# Side chains at the interface of a minibinder and a DUF4258 protein

The surface this binder covers on its target, a DUF4258 domain-containing protein, consists of several β-strands, the loops beside them and a short helix. The binder, an 88-residue minibinder, lays its second and third helices across this patch. All structures and binding outcomes here are computed predictions, with no affinity measurements behind them.

Target sequence: MELRFYLDSATGQPHIRNHGVDEEEVEDVLTNPGEDRPGRDGSRVAIGRTASGRYLKVVYVRDPKQDSVFVITAYELRGKPLLAYRRRQRRKHR

Starting binder sequence: GEGEFELSPEVKAEITRRLREAVEANKGKLSSLEQQKIGQKILNEVLRKNGVVFDESMSDEAYEFALSMSFMFAREEMMRFVAAKAAQ

Computed backbone of the complex, before any changes:
């Protein structure tokens, strides 16, 4: 699976870097997400934990013809959304 | 409403026009990677030209929605024109 990233026009680097997220963290989440569902706009949303213990929300699209994923954006999940996600995960492991 | 991001009809039309022109200039022969690069470039240029700013002071959720919606619009338009050209 190949990952491609939306690039920030000003820096030429992946836009996720503006949120303090690097490519390896996104790959961690997409390889084994705790939650992966359709977004409201036709994209996909994945939520999961990185190797370092951070939780990310990743917004992406699949390209099955290329066996690739295009990552639109990602950011760290914190606060109430993180607590809600953790509660959903605990229910899955009762 | 103010809490739901949407591109104006004029910005959408300009994005659509430039995407159509790009597909025609390449005779509809664009790889997935080329579609991605050209689509992203056109989207960013049109947004900048029309003063549409994804302000970094926005909440992460609001920023994500604005960028995702804009990107998905351009992607769907690009794919539509590529498919239409292939059918000719």
């Amino acid at each position: 699976m190949e990952l491609r990233f939306y690039l920030d026009s000003a820096t030429g680097q992946p836009h996720i870097r503006n949120h303090g997220v690097d490519e390896e963290e996104v790959e961690d989440v997409l390889t084994n997400p705790g939650e992966d569902r359709p977004g409201r706009d036709g994209s996909r949303v994945a939520i999961g934990r990185t190797a370092s213990g951070r939780y990310l929300k990743v917004v992406y699209v699949r390209d099955p013809k290329q066996d690739s994923v295009f990552v639109i954006t990602a950011y760290e999940l914190r606060g109430k959304p993180l607590l809600a996600y953790r509660r959903r995960q605990r229910r899955k492991h009762r | 409403g103010e809490g739901e991001f949407e591109l104006s009809p004029e910005v959408k039309a300009e994005i659509t026009r430039r995407l159509r022109e790009a597909v025609e200039a390449n005779k509809g022969k664009l790889s997935s990677l080329e579609q991605q690069k050209i689509g992203q470039k056109i989207l960013n240029e049109v947004l900048r030209k029309n003063g549409v700013v994804f302000d970094e002071s926005m909440s992460d959720e609001a920023y994500e929605f604005a960028l995702s919606m804009s990107f998905m619009f351009a992607r769907e338009e690009m794919m539509r024109f590529v498919a239409a050209k292939a059918a000719q």

Each trial makes one or two replacements in the incumbent, the best design so far, and is compared with it. Replacements always refer to binder residues.

## The strands and their bordering helix and loop

What does E64K do to a site on binder helix 3 where glutamate rests against the target's V59, T73 and Y75? Predicted affinity falls steeply, and the starting design remains the incumbent. The variant cannot be placed reliably on the target. The target's K57 lies nearby, so repulsion between two lysines is a plausible cause.

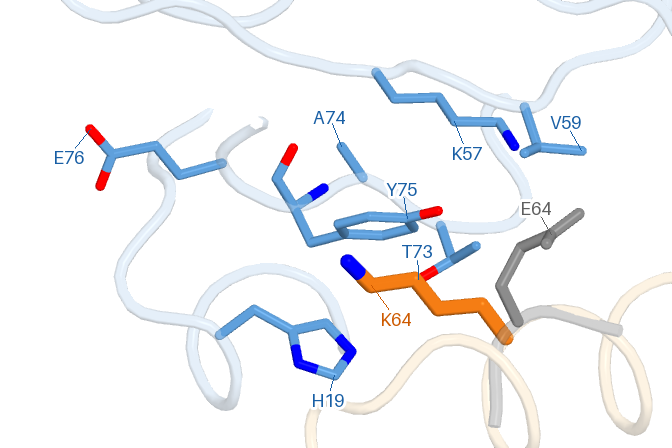
E64K laid onto the earlier pose near target K57, V59, T73 and Y75, with the old side chain gray, the new one orange and target residues blue. The close-ups each come from a single predicted structure, whose polar contacts are dashed; the discussion ignores those that don't recur across predictions.

How do N44K and Y63Q fare, when binder N44 hydrogen-bonds to target Y6 and touches S9, and binder Y63 hydrogen-bonds to target H15 and lies against H15 and H19? The pair is computed to be strongly unfavorable and is dropped. No dependable bound arrangement emerges. Disturbing hydrogen bonds on both helices may be responsible, but the two effects cannot be separated.

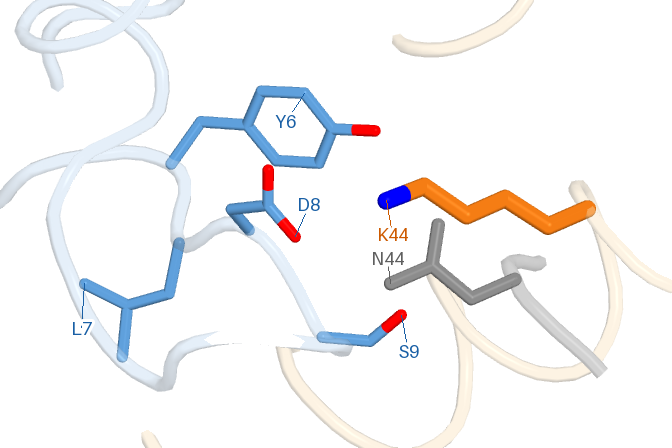
N44K beside target Y6, L7, D8 and S9.

Does E61D matter, given that the binder's E61 only grazes the target's Y75? It is predicted to be harmless, with no gain, so the incumbent stays. The shorter aspartate brushes target R40, K57 and Y75. Keeping the charge at such a loosely engaged position probably leaves little to change.

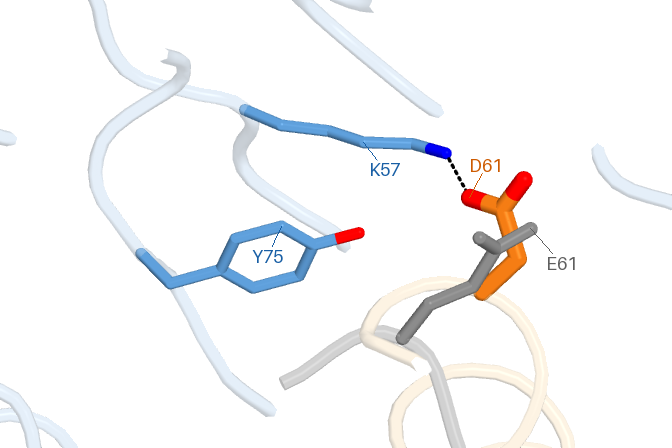
E61D with target K57 and Y75.

What comes of F71Y, which adds a hydroxyl to the helix 3 ring lying against target Y6, F70 and I72? Predicted affinity rises, and this variant becomes the incumbent. Tyrosine meets the same residues, so the contacts do not explain the gain. A ring with a polar tip may suit a partly exposed site while preserving the hydrophobic packing.

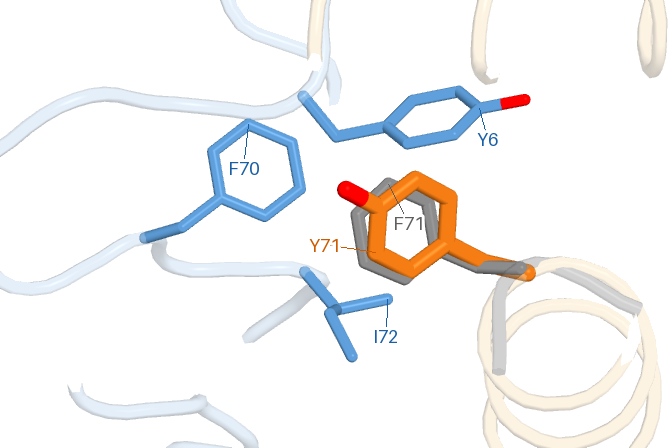
F71Y against target Y6, F70 and I72.

What happens with L67D, where the binder's leucine sits against the target's Y6 and H15? The replacement is predicted to be very harmful, and leucine is kept. The binder has no trustworthy placement afterward. Aspartate offers little nonpolar surface and is costly to remove from water, which likely makes it a poor partner for these rings.

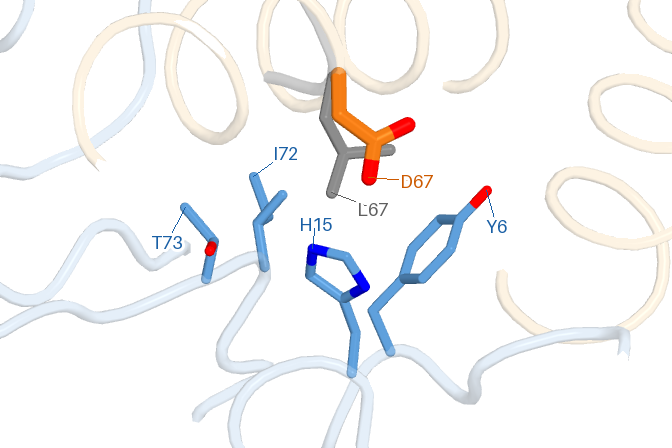
L67D overlaid on the earlier pose, among target Y6, H15, I72 and T73.

## The rim along binder helix 3

What is the effect of D60P with M69R, where binder D60 touches target Y75, and binder M69 leans on target D41 and makes a backbone hydrogen bond to it? Predicted affinity holds about level, and neither replacement is adopted here. Proline still touches target Y75. Arginine keeps the backbone bond but forms no salt bridge, and binder L67 loses contact with target H15. Placing opposite charges near each other apparently does not ensure that they pair.

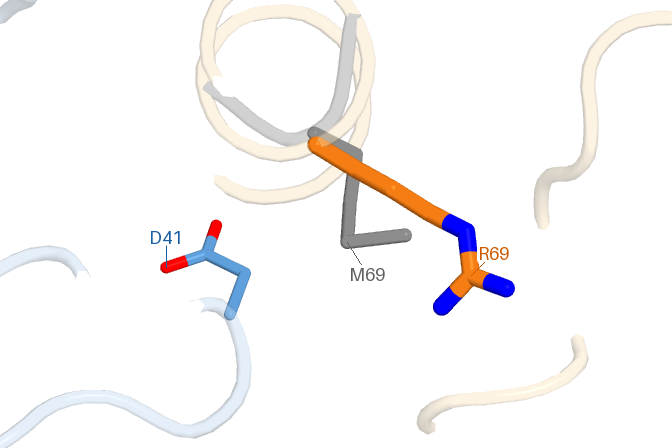
M69R next to target D41.

How does the design respond to F65G, which removes a ring resting on the target's loop residue R40? The change is computed to be neutral, and phenylalanine stays. Glycine makes no lasting contact with the target. The ring's contact with a flexible loop side chain therefore seems to contribute little.

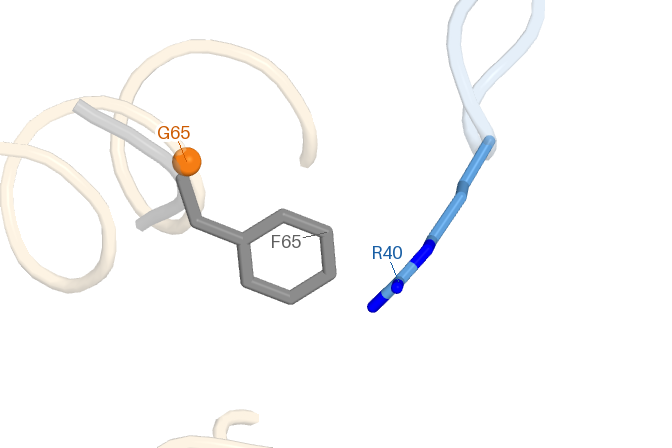
F65G beside target R40.

## The strand face and the charges around it

What follows from Q36E on helix 2, where the binder's glutamine lies against the target's F70? It is predicted to be helpful and joins Y71 in the incumbent. Glutamate retains that contact and also reaches target R4, packing against it and forming a salt bridge. The likely benefit is a complementary charge gained with almost no change in shape.

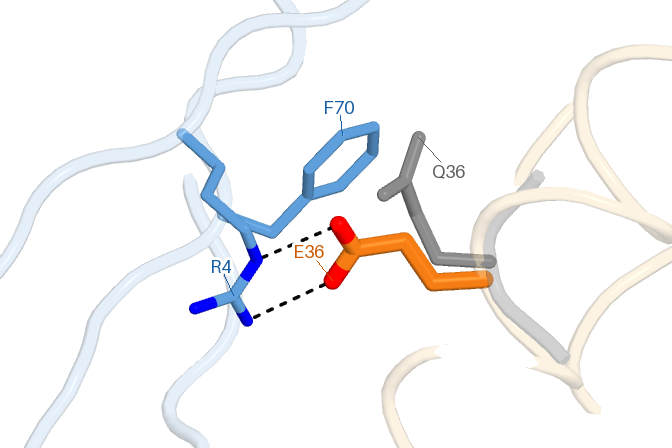
Q36E with target R4 and F70.

What if E36R and E64G are made together, changing both the binder's partner for target R4 and F70 and its partner for target V59, T73 and Y75? Predicted affinity falls sharply, so both glutamates remain. The complex can no longer be modelled with confidence. Arginine may repel target R4, while glycine gives up side-chain packing and may loosen helix 3. Either or both could account for the loss.

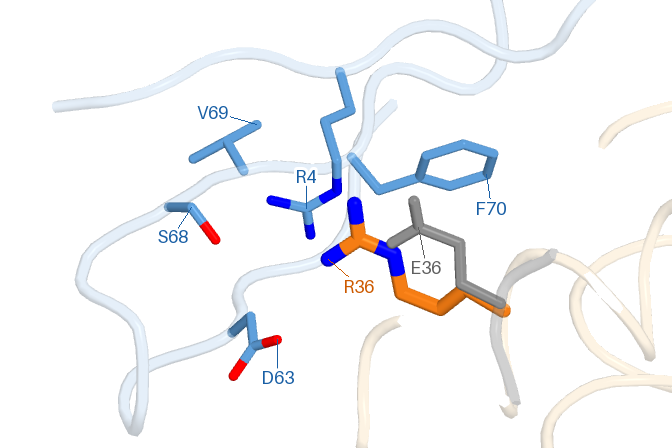
E36R superimposed on the earlier pose, near target R4, D63 and F70.

What does M72S do, given that the binder's methionine spans target D41, G42, S43, V61 and I72? It is computed to be highly unfavorable and is discarded. No reliable binding geometry is found. Methionine's long, flexible, nonpolar chain can mold itself to the junction of loop and strands, and serine is probably too short and polar to fill that space.

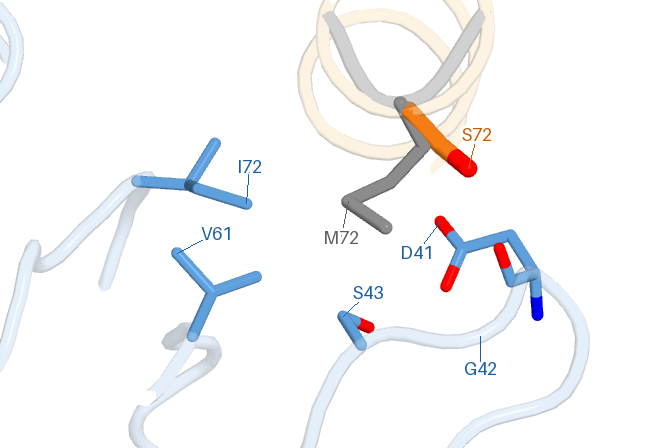
M72S laid onto the earlier pose, with target D41, G42, S43, V61 and I72.

How does S32R compare with the helix 2 serine, which hydrogen-bonds to the target's D63? Predicted affinity is essentially unchanged, and serine is retained. Arginine makes a salt bridge with the same aspartate, while binder E36 loses its packing against target R4. These changes may offset each other, or an exposed salt bridge may be worth no more than the bond it replaces.

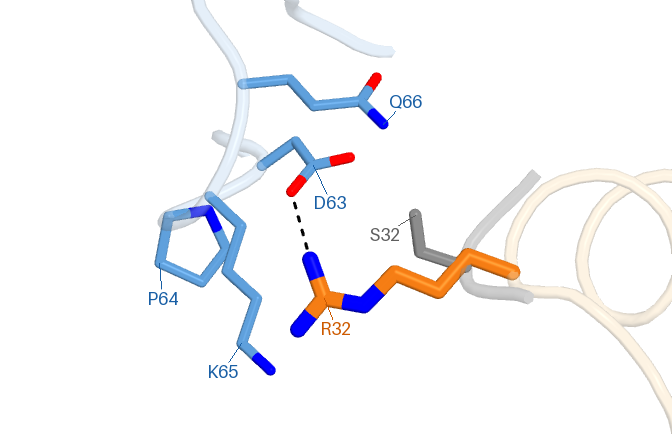
S32R near target D63, P64, K65 and Q66.

What about E64Q, which puts an amide in place of the acid lying on target V59, T73 and Y75? The replacement is predicted to be severely harmful and is not kept. Glutamine still touches target T73 and Y75 but leaves V59, and binder S32 loses its hydrogen bond to target D63. A side chain of this length may need a negative charge to sit comfortably near the target's K57.

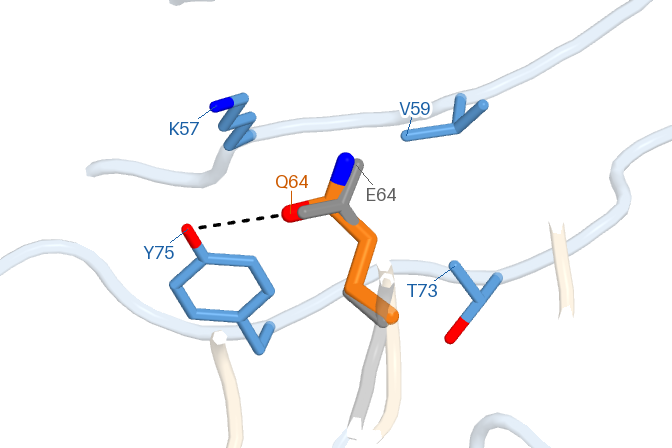
E64Q among target K57, V59, T73 and Y75.

What does D60P do alone, at the binder aspartate that touches target Y75? It is predicted to be harmless but no improvement, leaving the incumbent as it is. Proline maintains the contact, and binder E61 now settles against the same tyrosine. Proline is often tolerated near the beginning of a helix, which may explain why it fits here.

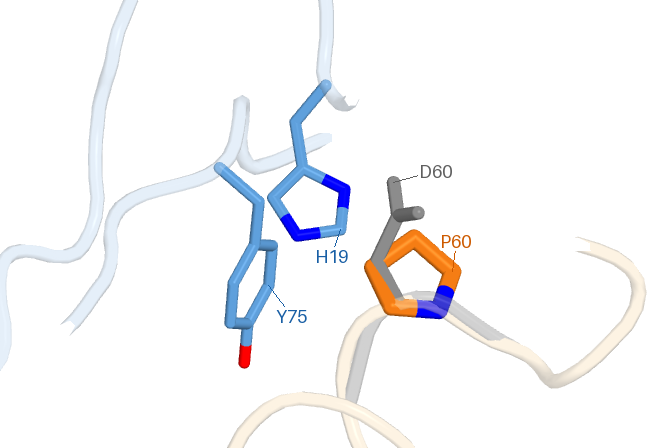
D60P with target H19 and Y75.

How does E36A fare, shortening the binder glutamate that rests on target R4 and F70 and pairs with the arginine's charge? There is a large fall in predicted affinity, and glutamate stays. Alanine scarcely reaches target F70, and the salt bridge is gone. A new hydrogen bond from binder R75 to the backbone of target R62 does not make up for it. Taken with the glutamine comparison, this suggests that both reach and charge count at position 36.

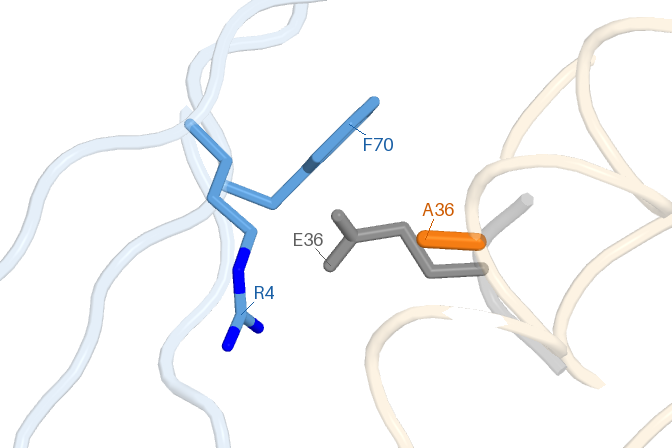
E36A beside target R4 and F70.

What results from Q40L with Y71F, when binder Q40 touches target Y6 and F70 and hydrogen-bonds to the backbone of target L7, and binder Y71 covers target Y6, F70 and I72? The combination is computed to be very unfavorable and is set aside. Leucine keeps the packing but cannot make the hydrogen bond, and phenylalanine trades target Y6 for V61. Binder S32 also loses its bond to target D63, while binder E36 and L43 stop packing against target R4 and Y6, respectively. Undoing F71Y probably costs something, and the missing backbone bond may add to it, though Q40L is never tried alone.

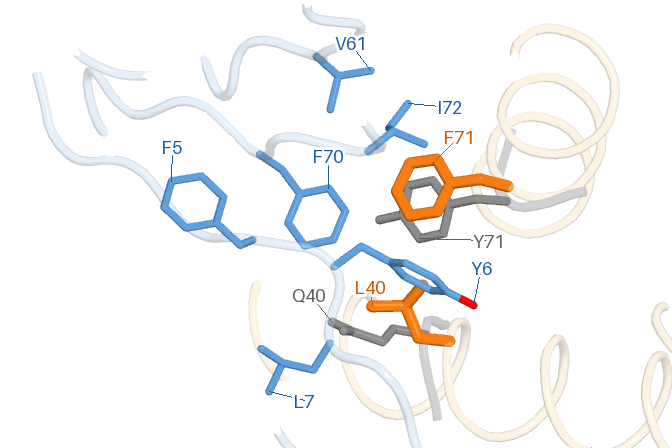
Y71F and Q40L with target Y6, L7, V61, F70 and I72.

## Binder helix 3, from the target's loop to its histidines

What do S68T and M69R do together, where binder S68 hydrogen-bonds to target D41 and binder M69 does so through its backbone? Predicted affinity rises, and both enter the incumbent. Threonine exchanges the hydrogen bond for packing against target V59, arginine forms a salt bridge with target D41, and binder L67 loses contact with target H15. Since M69R brings no gain alongside D60P, threonine may help through its extra methyl group or by freeing the aspartate for arginine. Neither effect is isolated.

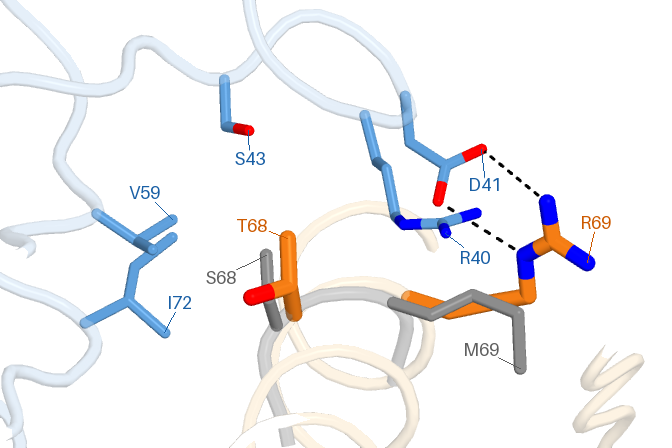
S68T and M69R near target R40, D41, S43, V59 and I72.

Where does D60P with R69K lead, starting from binder D60 against target Y75 and binder R69 paired with target D41? The pair is predicted to be harmful, and the incumbent stands. Proline keeps the tyrosine contact, but lysine makes only glancing contact with the aspartate. D60P alone is neutral in an earlier incumbent, so the lost salt bridge is the likelier cause. Arginine's longer reach and broader charged group may suit this spacing better.

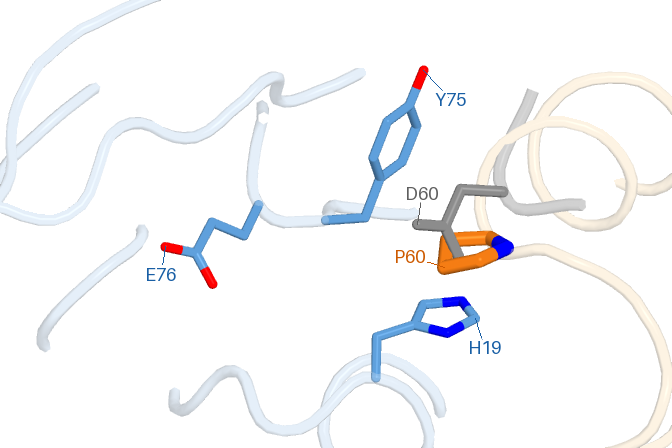
D60P beside target H19, Y75 and E76.

What happens with Y63S and E64S, when binder Y63 hydrogen-bonds to target H15 and touches H19, and binder E64 lies on target V59, T73 and Y75, now with a salt bridge to K57 and a hydrogen bond to Y75? The pair is computed to be favorable and is carried forward. Binder S63 hydrogen-bonds to target H19, while binder S64 hydrogen-bonds to target T73 and sits against T73 and Y75. Elsewhere, binder N44 gains a bond to the backbone of target L7, and binder D60 and E61 gain packing against target H19 and Y75, respectively. Smaller side chains may let the helix settle closer, making up for the lost salt bridge, but neither serine can be credited alone.

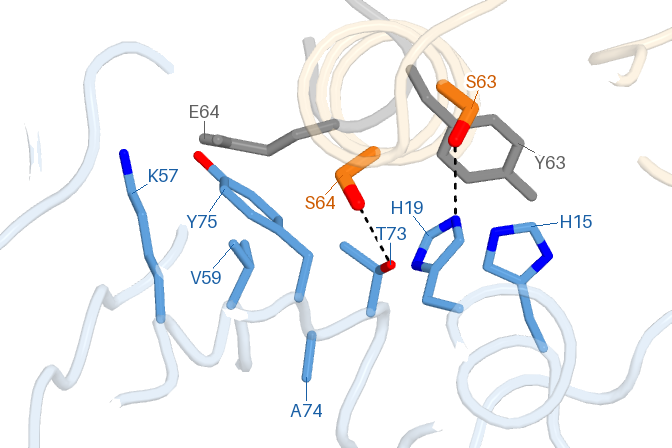
E64S and Y63S with target H15, H19, K57, T73 and Y75.

## The interface as a whole

The best design overall carries Q36E, Y63S, E64S, S68T, M69R and F71Y, and its predicted affinity is far above that of the start.

Final binder sequence: GEGEFELSPEVKAEITRRLREAVEANKGKLSSLEQEKIGQKILNEVLRKNGVVFDESMSDEASSFALTRSYMFAREEMMRFVAAKAAQ

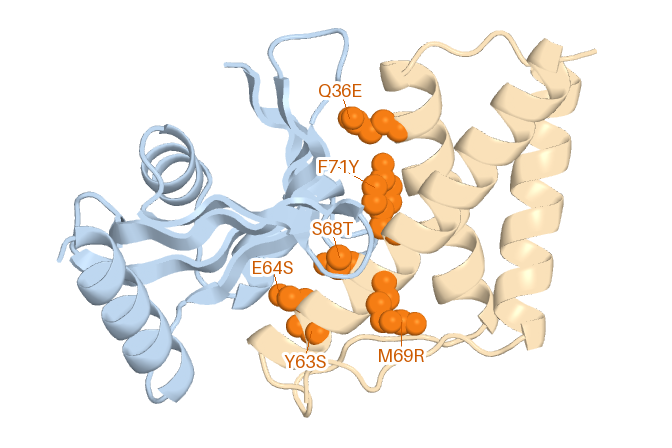
The final complex, with the target pale blue, the binder pale orange and side chains that differ from the start as orange spheres.

What does this target want from a binder? The predictions favor a hydrophobic center on helix 3: leucine at 67 and tyrosine at 71 against target Y6 and I72, and methionine at 72 beside target V61 and the neighboring loop. On helix 2, they favor glutamate at 36 facing target R4. Binder Q40 and N44, which bond to the backbone of target L7, look worth preserving, although each is only replaced as part of a pair.

Around that center, the predictions favor threonine at 68 together with arginine at 69, though the arginine's salt bridge is not among the final contacts. They also favor serines at 63 and 64 as a pair, bonding to target H19 and T73. Binder positions 32, 60, 61 and 65 tolerate the single replacements tried there.

The predictions weigh against an acid at 67, a small polar residue at 72, alanine at 36, and lysine or glutamine at 64. Less certainly, because the evidence comes from paired replacements, they also discourage arginine at 36, leucine at 40, glycine at 64 and lysine at 69.